Client: My target is an Immunity protein 63 domain-containing protein from the Chryseobacterium group, possibly a single domain: MWYIFDNSNSIGKKGSEGGIILSDFENSNGARITIEQDGNIAPFSVTIGIYNLMFHTYFCSSQEEAISFREETIEKIDDIFNLLKVDNENRNEEWEINFNHKIEEICKN

My starting minibinder is: QSLPADLARFLIKSRRPLSEVLAAAREFFRDDPETVAAIEAAIDEAVEEEGVDPDEPYDGVIVFAPR

In silico complex, binder last:
């Protein structure tokens, strides 16, 4: 389940890219996704972390692109957590290919 | 079931220095030192194994493996 990070206390503050945080969500399974404006590298950034698993920042030129990426990525993170529900003994080669593919889909941008 | 440590993976795709990636990760995950440690270890491995200069722009992909 996705909920507002830190009861919205991060909104309007400086984020990891040096910009101003416009949106900030956390997943109960251990993930965070944050949109910043006017950071050090690009007009907008979307930072994604899956705790102990993944860290990625997408840089883009408009808020619309940032929001679109966030919405697509939330679905992919949910898919990753569903894949992680598979017991270790059932994680075959196909599972590994699908899991790695989903991580790579997020990080292509 | 908890996240399996042997499947922890981090993929970095940016043209910025790995030292800047680490600084961003430390701020983003400031309440999760285990994740920060995994990222730092993967960066250290890239420096040692590939000879990457952590202060020069990195034009590659790092895949973090579990320990």
């Amino acid at each position: 389940m996705w909920y507002i990070f830190d009861n919205s206390n991060s909104i309007g503050k400086k984020g990891s890219e040096g910009g101003i945080i416009l949106s900030d969500f956390e997943n109960s399974n251990g993930a965070r996704i944050t949109i910043e404006q006017d950071g050090n590298i690009a007009p907008f950034s979307v930072t994604i972390g899956i705790y102990n698993l993944m860290f990625h920042t997408y840089f883009c030129s408009s808020q619309e692109e940032a929001i679109s990426f966030r919405e697509e990525t939330i679905e992919k993170i949910d898919d990753i957590f569903n894949l992680l529900k598979v017991d270790n003994e059932n994680r075959n080669e196909e599972w590994e290919i699908n899991f790695n593919h989903k991580i790579e889909e997020i990080c292509k941008n | 079931q908890s996240l399996p440590a042997d499947l922890a993976r981090f993929l970095i795709k940016s043209r910025r220095p790995l030292s800047e990636v680490l600084a961003a990760a430390r701020e983003f995950f400031r309440d999760d030192p285990e994740t920060v440690a995994a990222i730092e270890a993967a960066i250290d491995e890239a420096v040692e194994e590939e000879g990457v200069d952590p202060d020069e722009p990195y034009d590659g992909v790092i895949v973090f493996a579990p320990r």

How does it sit?

Consultant: Every structure and binding effect here is computed, and none is measured. Binder V21, A24, A25, F28, F29 and I39 gather around target F55. The binder's first strand pairs with target L53 and M54 through R9, and its R16 forms a salt bridge with target E17.

Client: Binder F10 rests on target M54 and F55, and F28 on target R32, T47, I48 and F55. Does F10L/F28Y improve predicted binding?

Consultant: No, it's roughly neutral, so the start remains the incumbent. Y28 adds hydrogen bonds, including one to target T34, while L10 loses steady contact. The swaps may offset each other.

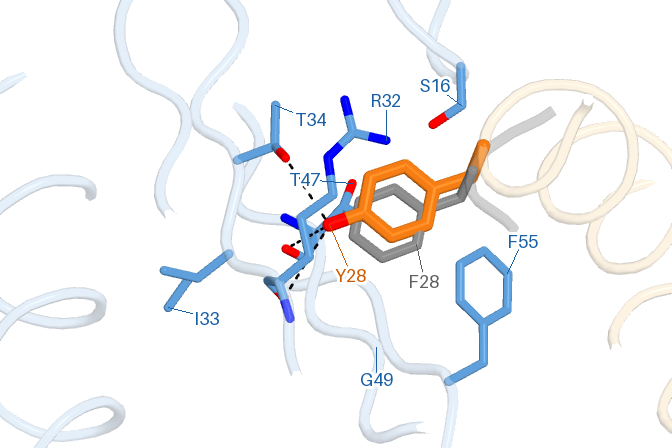
F28Y near target R32, T34 and F55, with the old side chain gray, the new orange and target residues blue. Here and below, any dashes link polar atoms that lie close in one sampled model; the description keeps to bonds found in a majority of the models.

Client: Binder I12 has no steady target contact. Any predicted penalty from I12G?

Consultant: None; it's a bonus, and this becomes the incumbent. G12 makes no steady contact either, and binder R9 loses target N100, so contacts don't explain the gain.

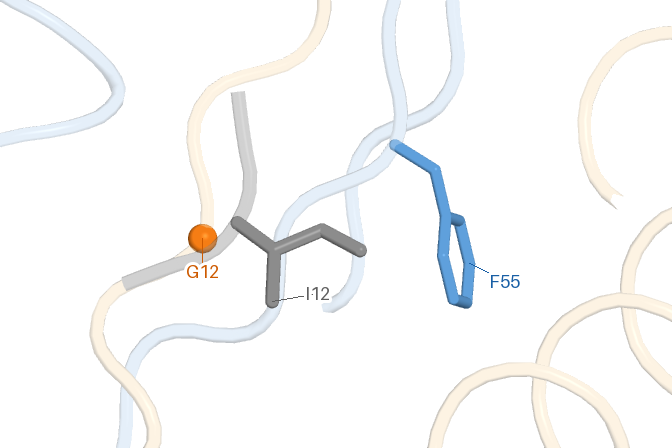
I12G beside target F55.

Client: Binder A24 touches target F55, while F64 has no steady partner. With A24K/F64Y, is the binder predicted to become less sticky?

Consultant: Yes, less sticky, with no reliable placement. A long, charged lysine may fit poorly beside F55, though F64Y could contribute.

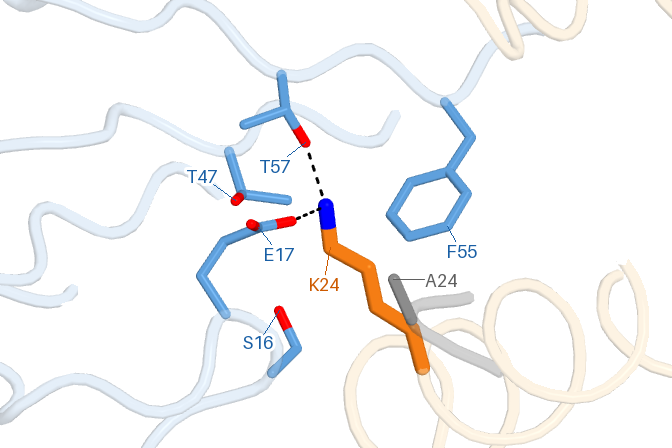
A24K near target E17 and F55.

Client: Binder L11 grazes target F55, and E27 lies against target S16. Does L11Q/E27W help in the model?

Consultant: No, it makes binding worse. Q11 has no steady contact, W27 adds target G15, and the binder shifts. The new contacts apparently don't compensate for that rearrangement.

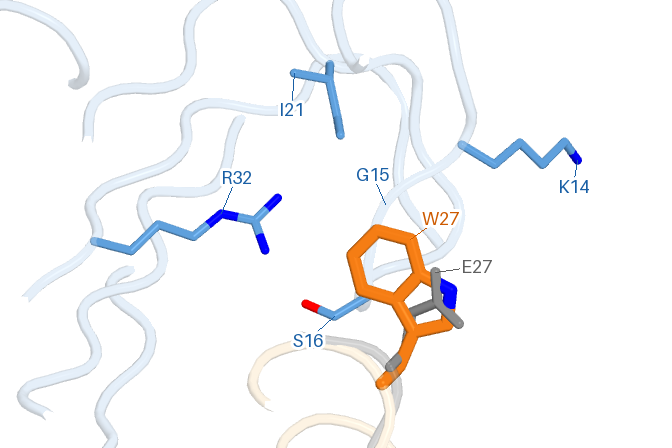
E27W near target G15 and S16.

Client: Besides its salt bridge, binder R16 touches target I41 and hydrogen-bonds to T57. Any computed cost from L11P/R16K, which also replaces the leucine grazing target F55?

Consultant: Yes, a penalty, and the binder's position becomes uncertain. Proline can disrupt a strand, and lysine offers fewer hydrogen bonds than arginine; either could be responsible.

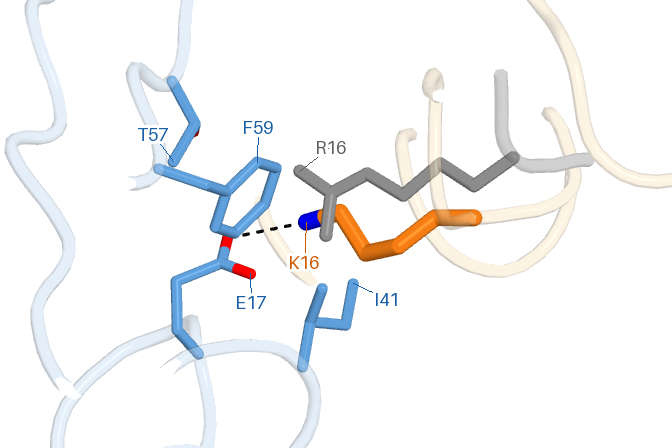
R16K near target E17, I41 and T57.

Client: Binder L3 has no steady contact in the incumbent. Does L3G reduce predicted stickiness?

Consultant: No, it's about equally sticky, and the incumbent stays. G3 also lacks a partner, while binder V61 gains target C107. This leucine seems dispensable.

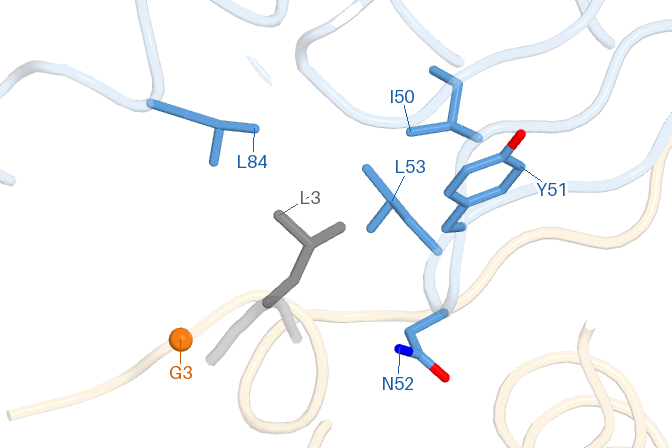
L3G near target L53 and L84.

Client: Binder F10 now only skims target L53, M54 and F55, and V63 has no steady contact. Does F10Y/V63R improve modelled binding?

Consultant: Yes, and both swaps carry forward. Y10 pairs its backbone with target L53 and F55, hydrogen-bonds to N100 and E104, and lies against I103. R63 merely brushes N100 and E104. Tyrosine's ring and hydroxyl plausibly suit this partly polar helix face, though the swaps aren't separated.

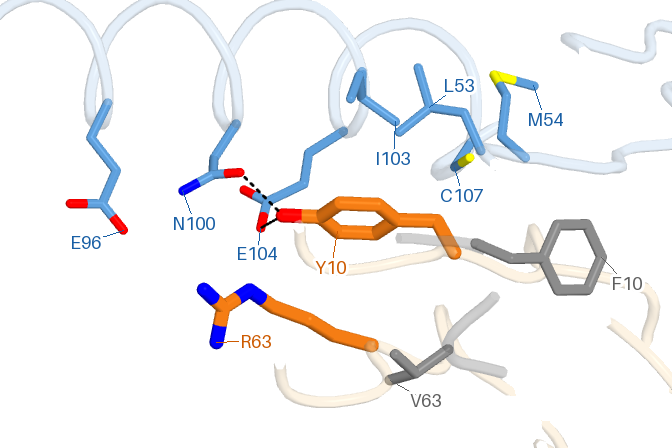
F10Y/V63R near target N100, I103 and E104.

Client: Binder F28 nestles among target R32, T47, I48 and F55, and A38 grazes target N52. Any expected penalty from F28I/A38I?

Consultant: Yes, a large one, with no dependable binding position. Losing the broad aromatic ring is a plausible cause, but A38I could matter too.

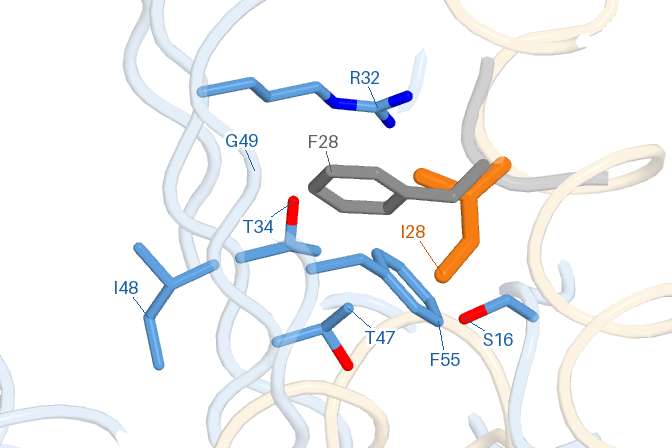
F28I laid onto the earlier design's pose, near target R32, T47 and F55.

Client: Binder Y10 links the target's strand to its N100, I103 and E104. Is Y10M predicted to be less sticky?

Consultant: Yes, less sticky. M10 keeps the backbone pairing and touches target I103, E104 and C107, but loses the hydrogen bonds to N100 and E104. This lone swap suggests tyrosine's side chain matters beyond filling space.

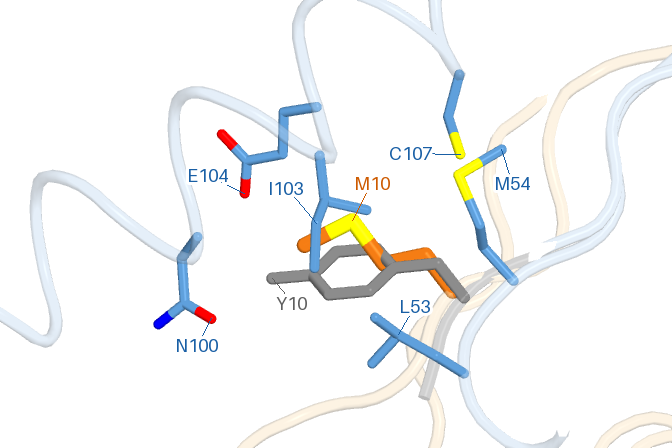
Y10M near target N100, I103 and E104.

Client: Binder L3 now touches target L84, and L7 touches target W95 and F99. Does L3I/L7V improve predicted binding?

Consultant: No, it's roughly neutral and isn't kept. I3 moves to target L53, while V7 retains W95 and F99. A smaller hydrophobic side chain appears adequate there.

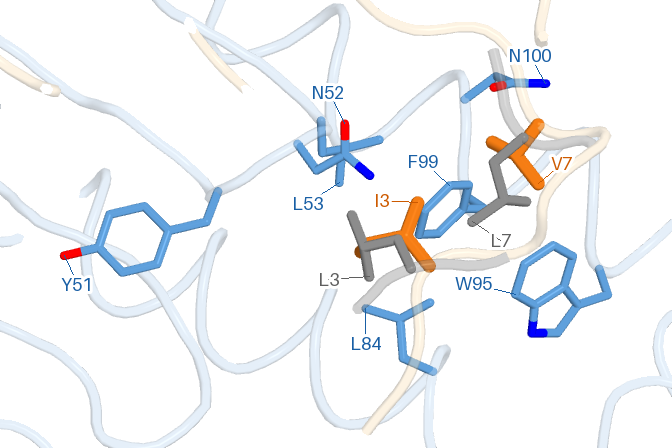
L3I/L7V near target L53, W95 and F99.

Client: Binder K13 makes backbone hydrogen bonds with target H56 and C107 and lies along K108. Any modelled penalty from K13V?

Consultant: Yes, a penalty. The backbone bonds survive, but the K108 contact disappears, probably because valine lacks lysine's reach.

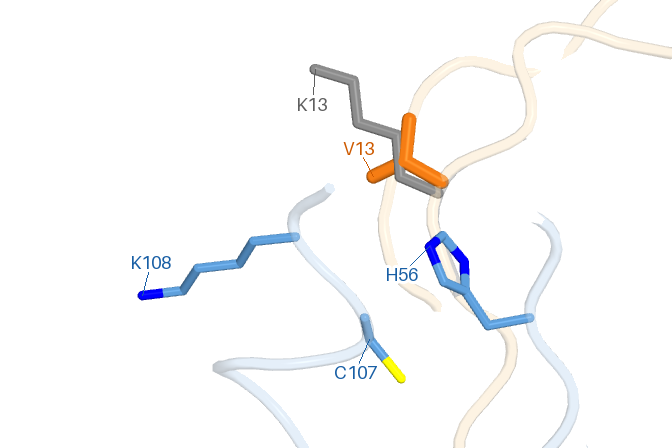
K13V near target H56, C107 and K108.

Client: Binder R9 touches target L53 and N52, hydrogen-bonding to the latter's backbone, and V61 meets target C107 and K108. Does R9F/V61I lower predicted stickiness?

Consultant: No, it becomes stickier and takes over as incumbent. F9 gives up that hydrogen bond but covers target N52, L53 and M54, while I61 keeps valine's partners. Better hydrophobic coverage is a likely reason, from either swap or both.

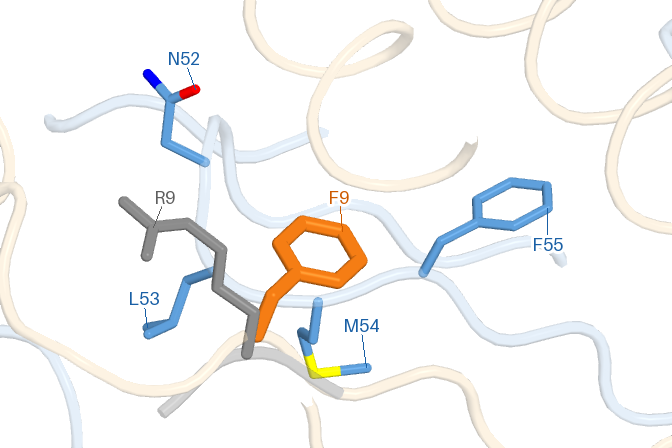
R9F near target N52, L53 and M54.

Client: F9 covers that stretch, and binder F29 touches target G49, Y51 and F55. Does F9G/F29W improve computed binding?

Consultant: No, it makes binding much worse. G9 hardly reaches target N52 and L53, although W29 adds I50. Stripping away the ring at binder position 9 probably hurts, but tryptophan's bulk might also.

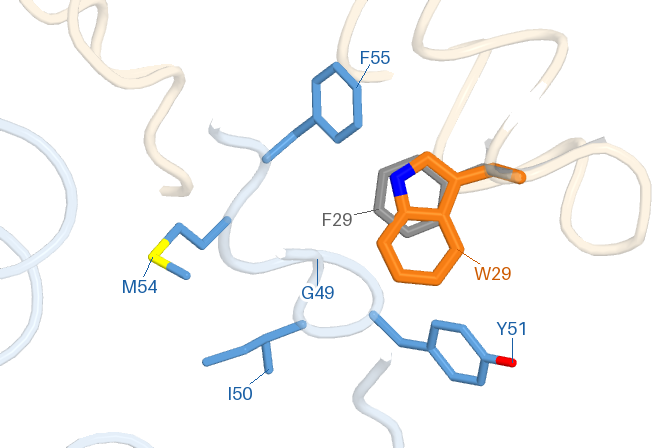
F29W near target G49, I50, Y51 and F55.

Client: Any predicted penalty from F9H/E27S, replacing that same ring and the glutamate against target S16?

Consultant: Yes, a heavy one. H9 hydrogen-bonds to target N52's backbone but loses M54, while S27 retains S16. Binder R16 also loses target F59. This fits a hydrophobic preference at position 9, without isolating it.

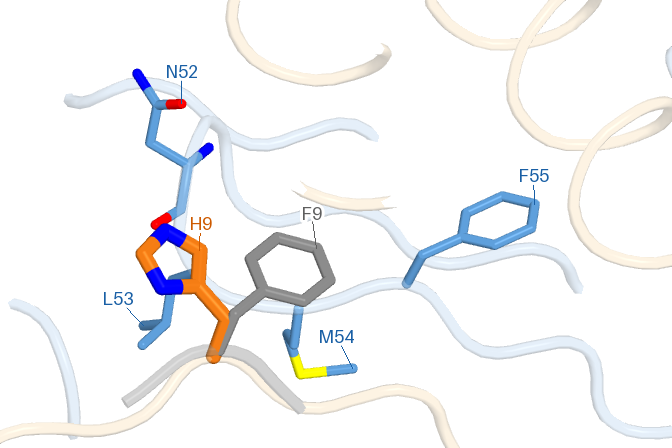
F9H near target N52, L53 and M54.

Client: Binder Y10 leans on target N100, I103 and E104, and A24 on target F55. Is Y10K/A24T expected to be less sticky?

Consultant: Yes, far less. K10 keeps the strand pairing and N100 hydrogen bond but packs only against I103, and T24 scarcely touches F55. Reduced packing may outweigh a new salt bridge between binder R63 and target E104.

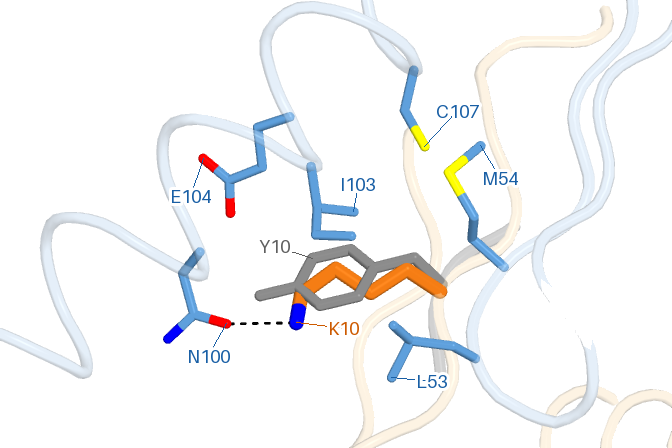
Y10K near target N100, I103 and E104.

Client: Binder L7 sits against target L53, W95 and F99, and S14 brushes target F59. Does L7F/S14Y improve predicted binding?

Consultant: No, it's much worse, and no convincing pose emerges. Either larger ring could crowd the interface.

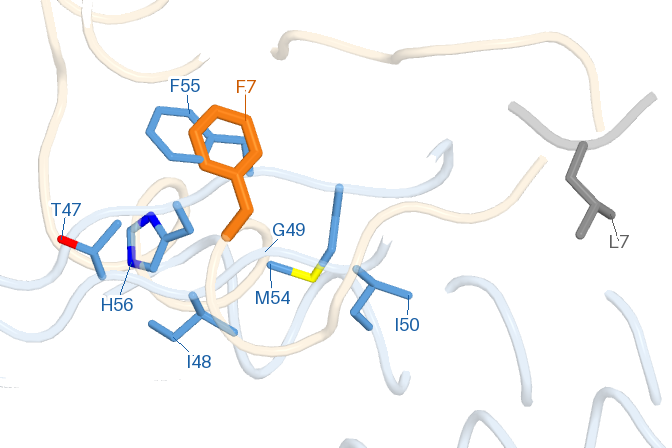
L7F laid onto the earlier design's pose, with target I50, M54 and F55 among the residues drawn.

Client: Binder A8 grazes target L53, and G12 now pairs its backbone with target F55. Any computed penalty from A8G/G12I?

Consultant: Yes, a large one. G8 makes only glancing contact. I12 touches target C107 but loses the F55 pairing, and binder K13 loses its hold on C107 and K108. Isoleucine may distort a loop that glycine accommodates.

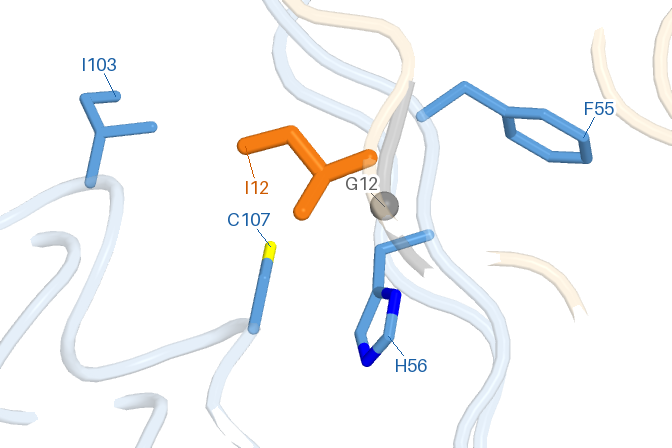
G12I near target F55 and C107.

Client: L7M/G12I changes that same glycine and the leucine against target L53, W95 and F99. Less sticky in the model?

Consultant: Yes, much less. M7 leaves that patch and just skims target E96. The binder's backbone bonds to target F55 from position 12, and to C107 from K13, vanish again. With the earlier I12G gain, this suggests glycine suits the loop.

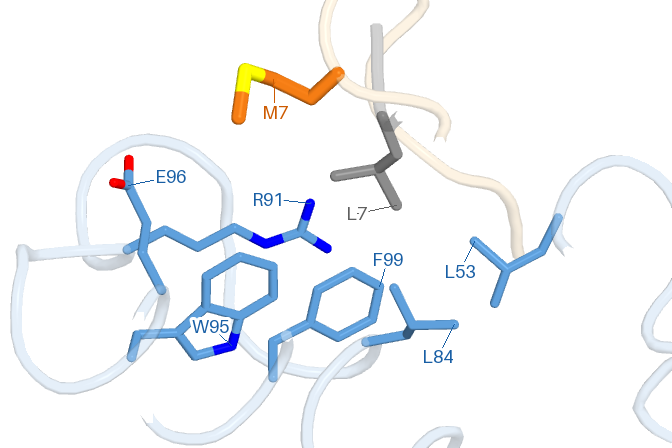
L7M near target W95, E96 and F99.

Client: Neither binder S2 nor A38 has a steady contact in the incumbent. Does S2P/A38L improve predicted binding?

Consultant: Yes, greatly, and both are kept. L38 reaches target N52, while P2 has no steady contact. Leucine may extend the interface and proline may stiffen the tail, but their shares are unknown.

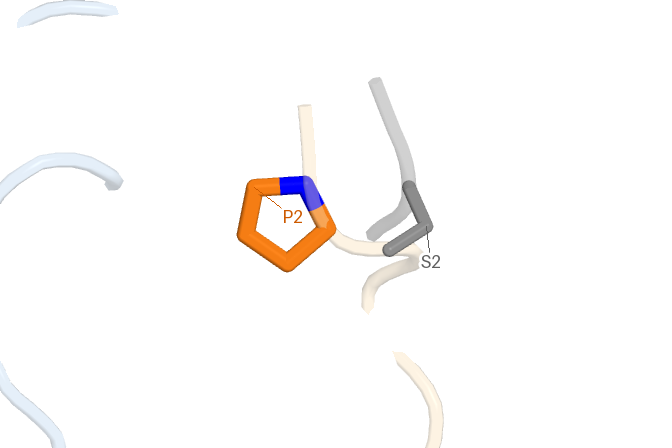
S2P, with no target residue close enough to be drawn.

Client: Which design is best overall?

Consultant: That last candidate, carrying S2P/R9F/F10Y/I12G/A38L/V61I/V63R. It has a confidently modelled interface and is predicted to bind far better than the start: QPLPADLAFYLGKSRRPLSEVLAAAREFFRDDPETVALIEAAIDEAVEEEGVDPDEPYDGIIRFAPR

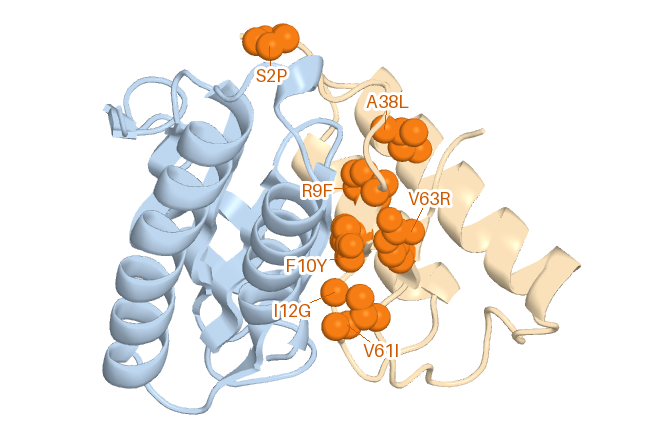
The final complex, with the target pale blue, the binder pale orange and side chains that differ from the start as orange spheres.

Client: What does this target want from a binder?

Consultant: The predictions favor hydrophobic cover around target F55, including small A24 and aromatic F28 and F29, alongside backbone pairing with target L53 and F55. On the binder, they favor phenylalanine at 9 over target M54, tyrosine at 10 against the N100 to E104 helix face, glycine at 12 and a long side chain at 13 reaching target K108. Leucine or valine at 7 suits target W95 and F99. The best design also keeps R16 at target E17, with L38 against target N52 and I61 against C107.

They disfavor methionine at 10, isoleucine at 12 and valine at 13. Evidence from paired swaps also cautions against glycine or histidine at 9, larger polar residues at 24, phenylalanine or methionine at 7, and losing the ring at 28.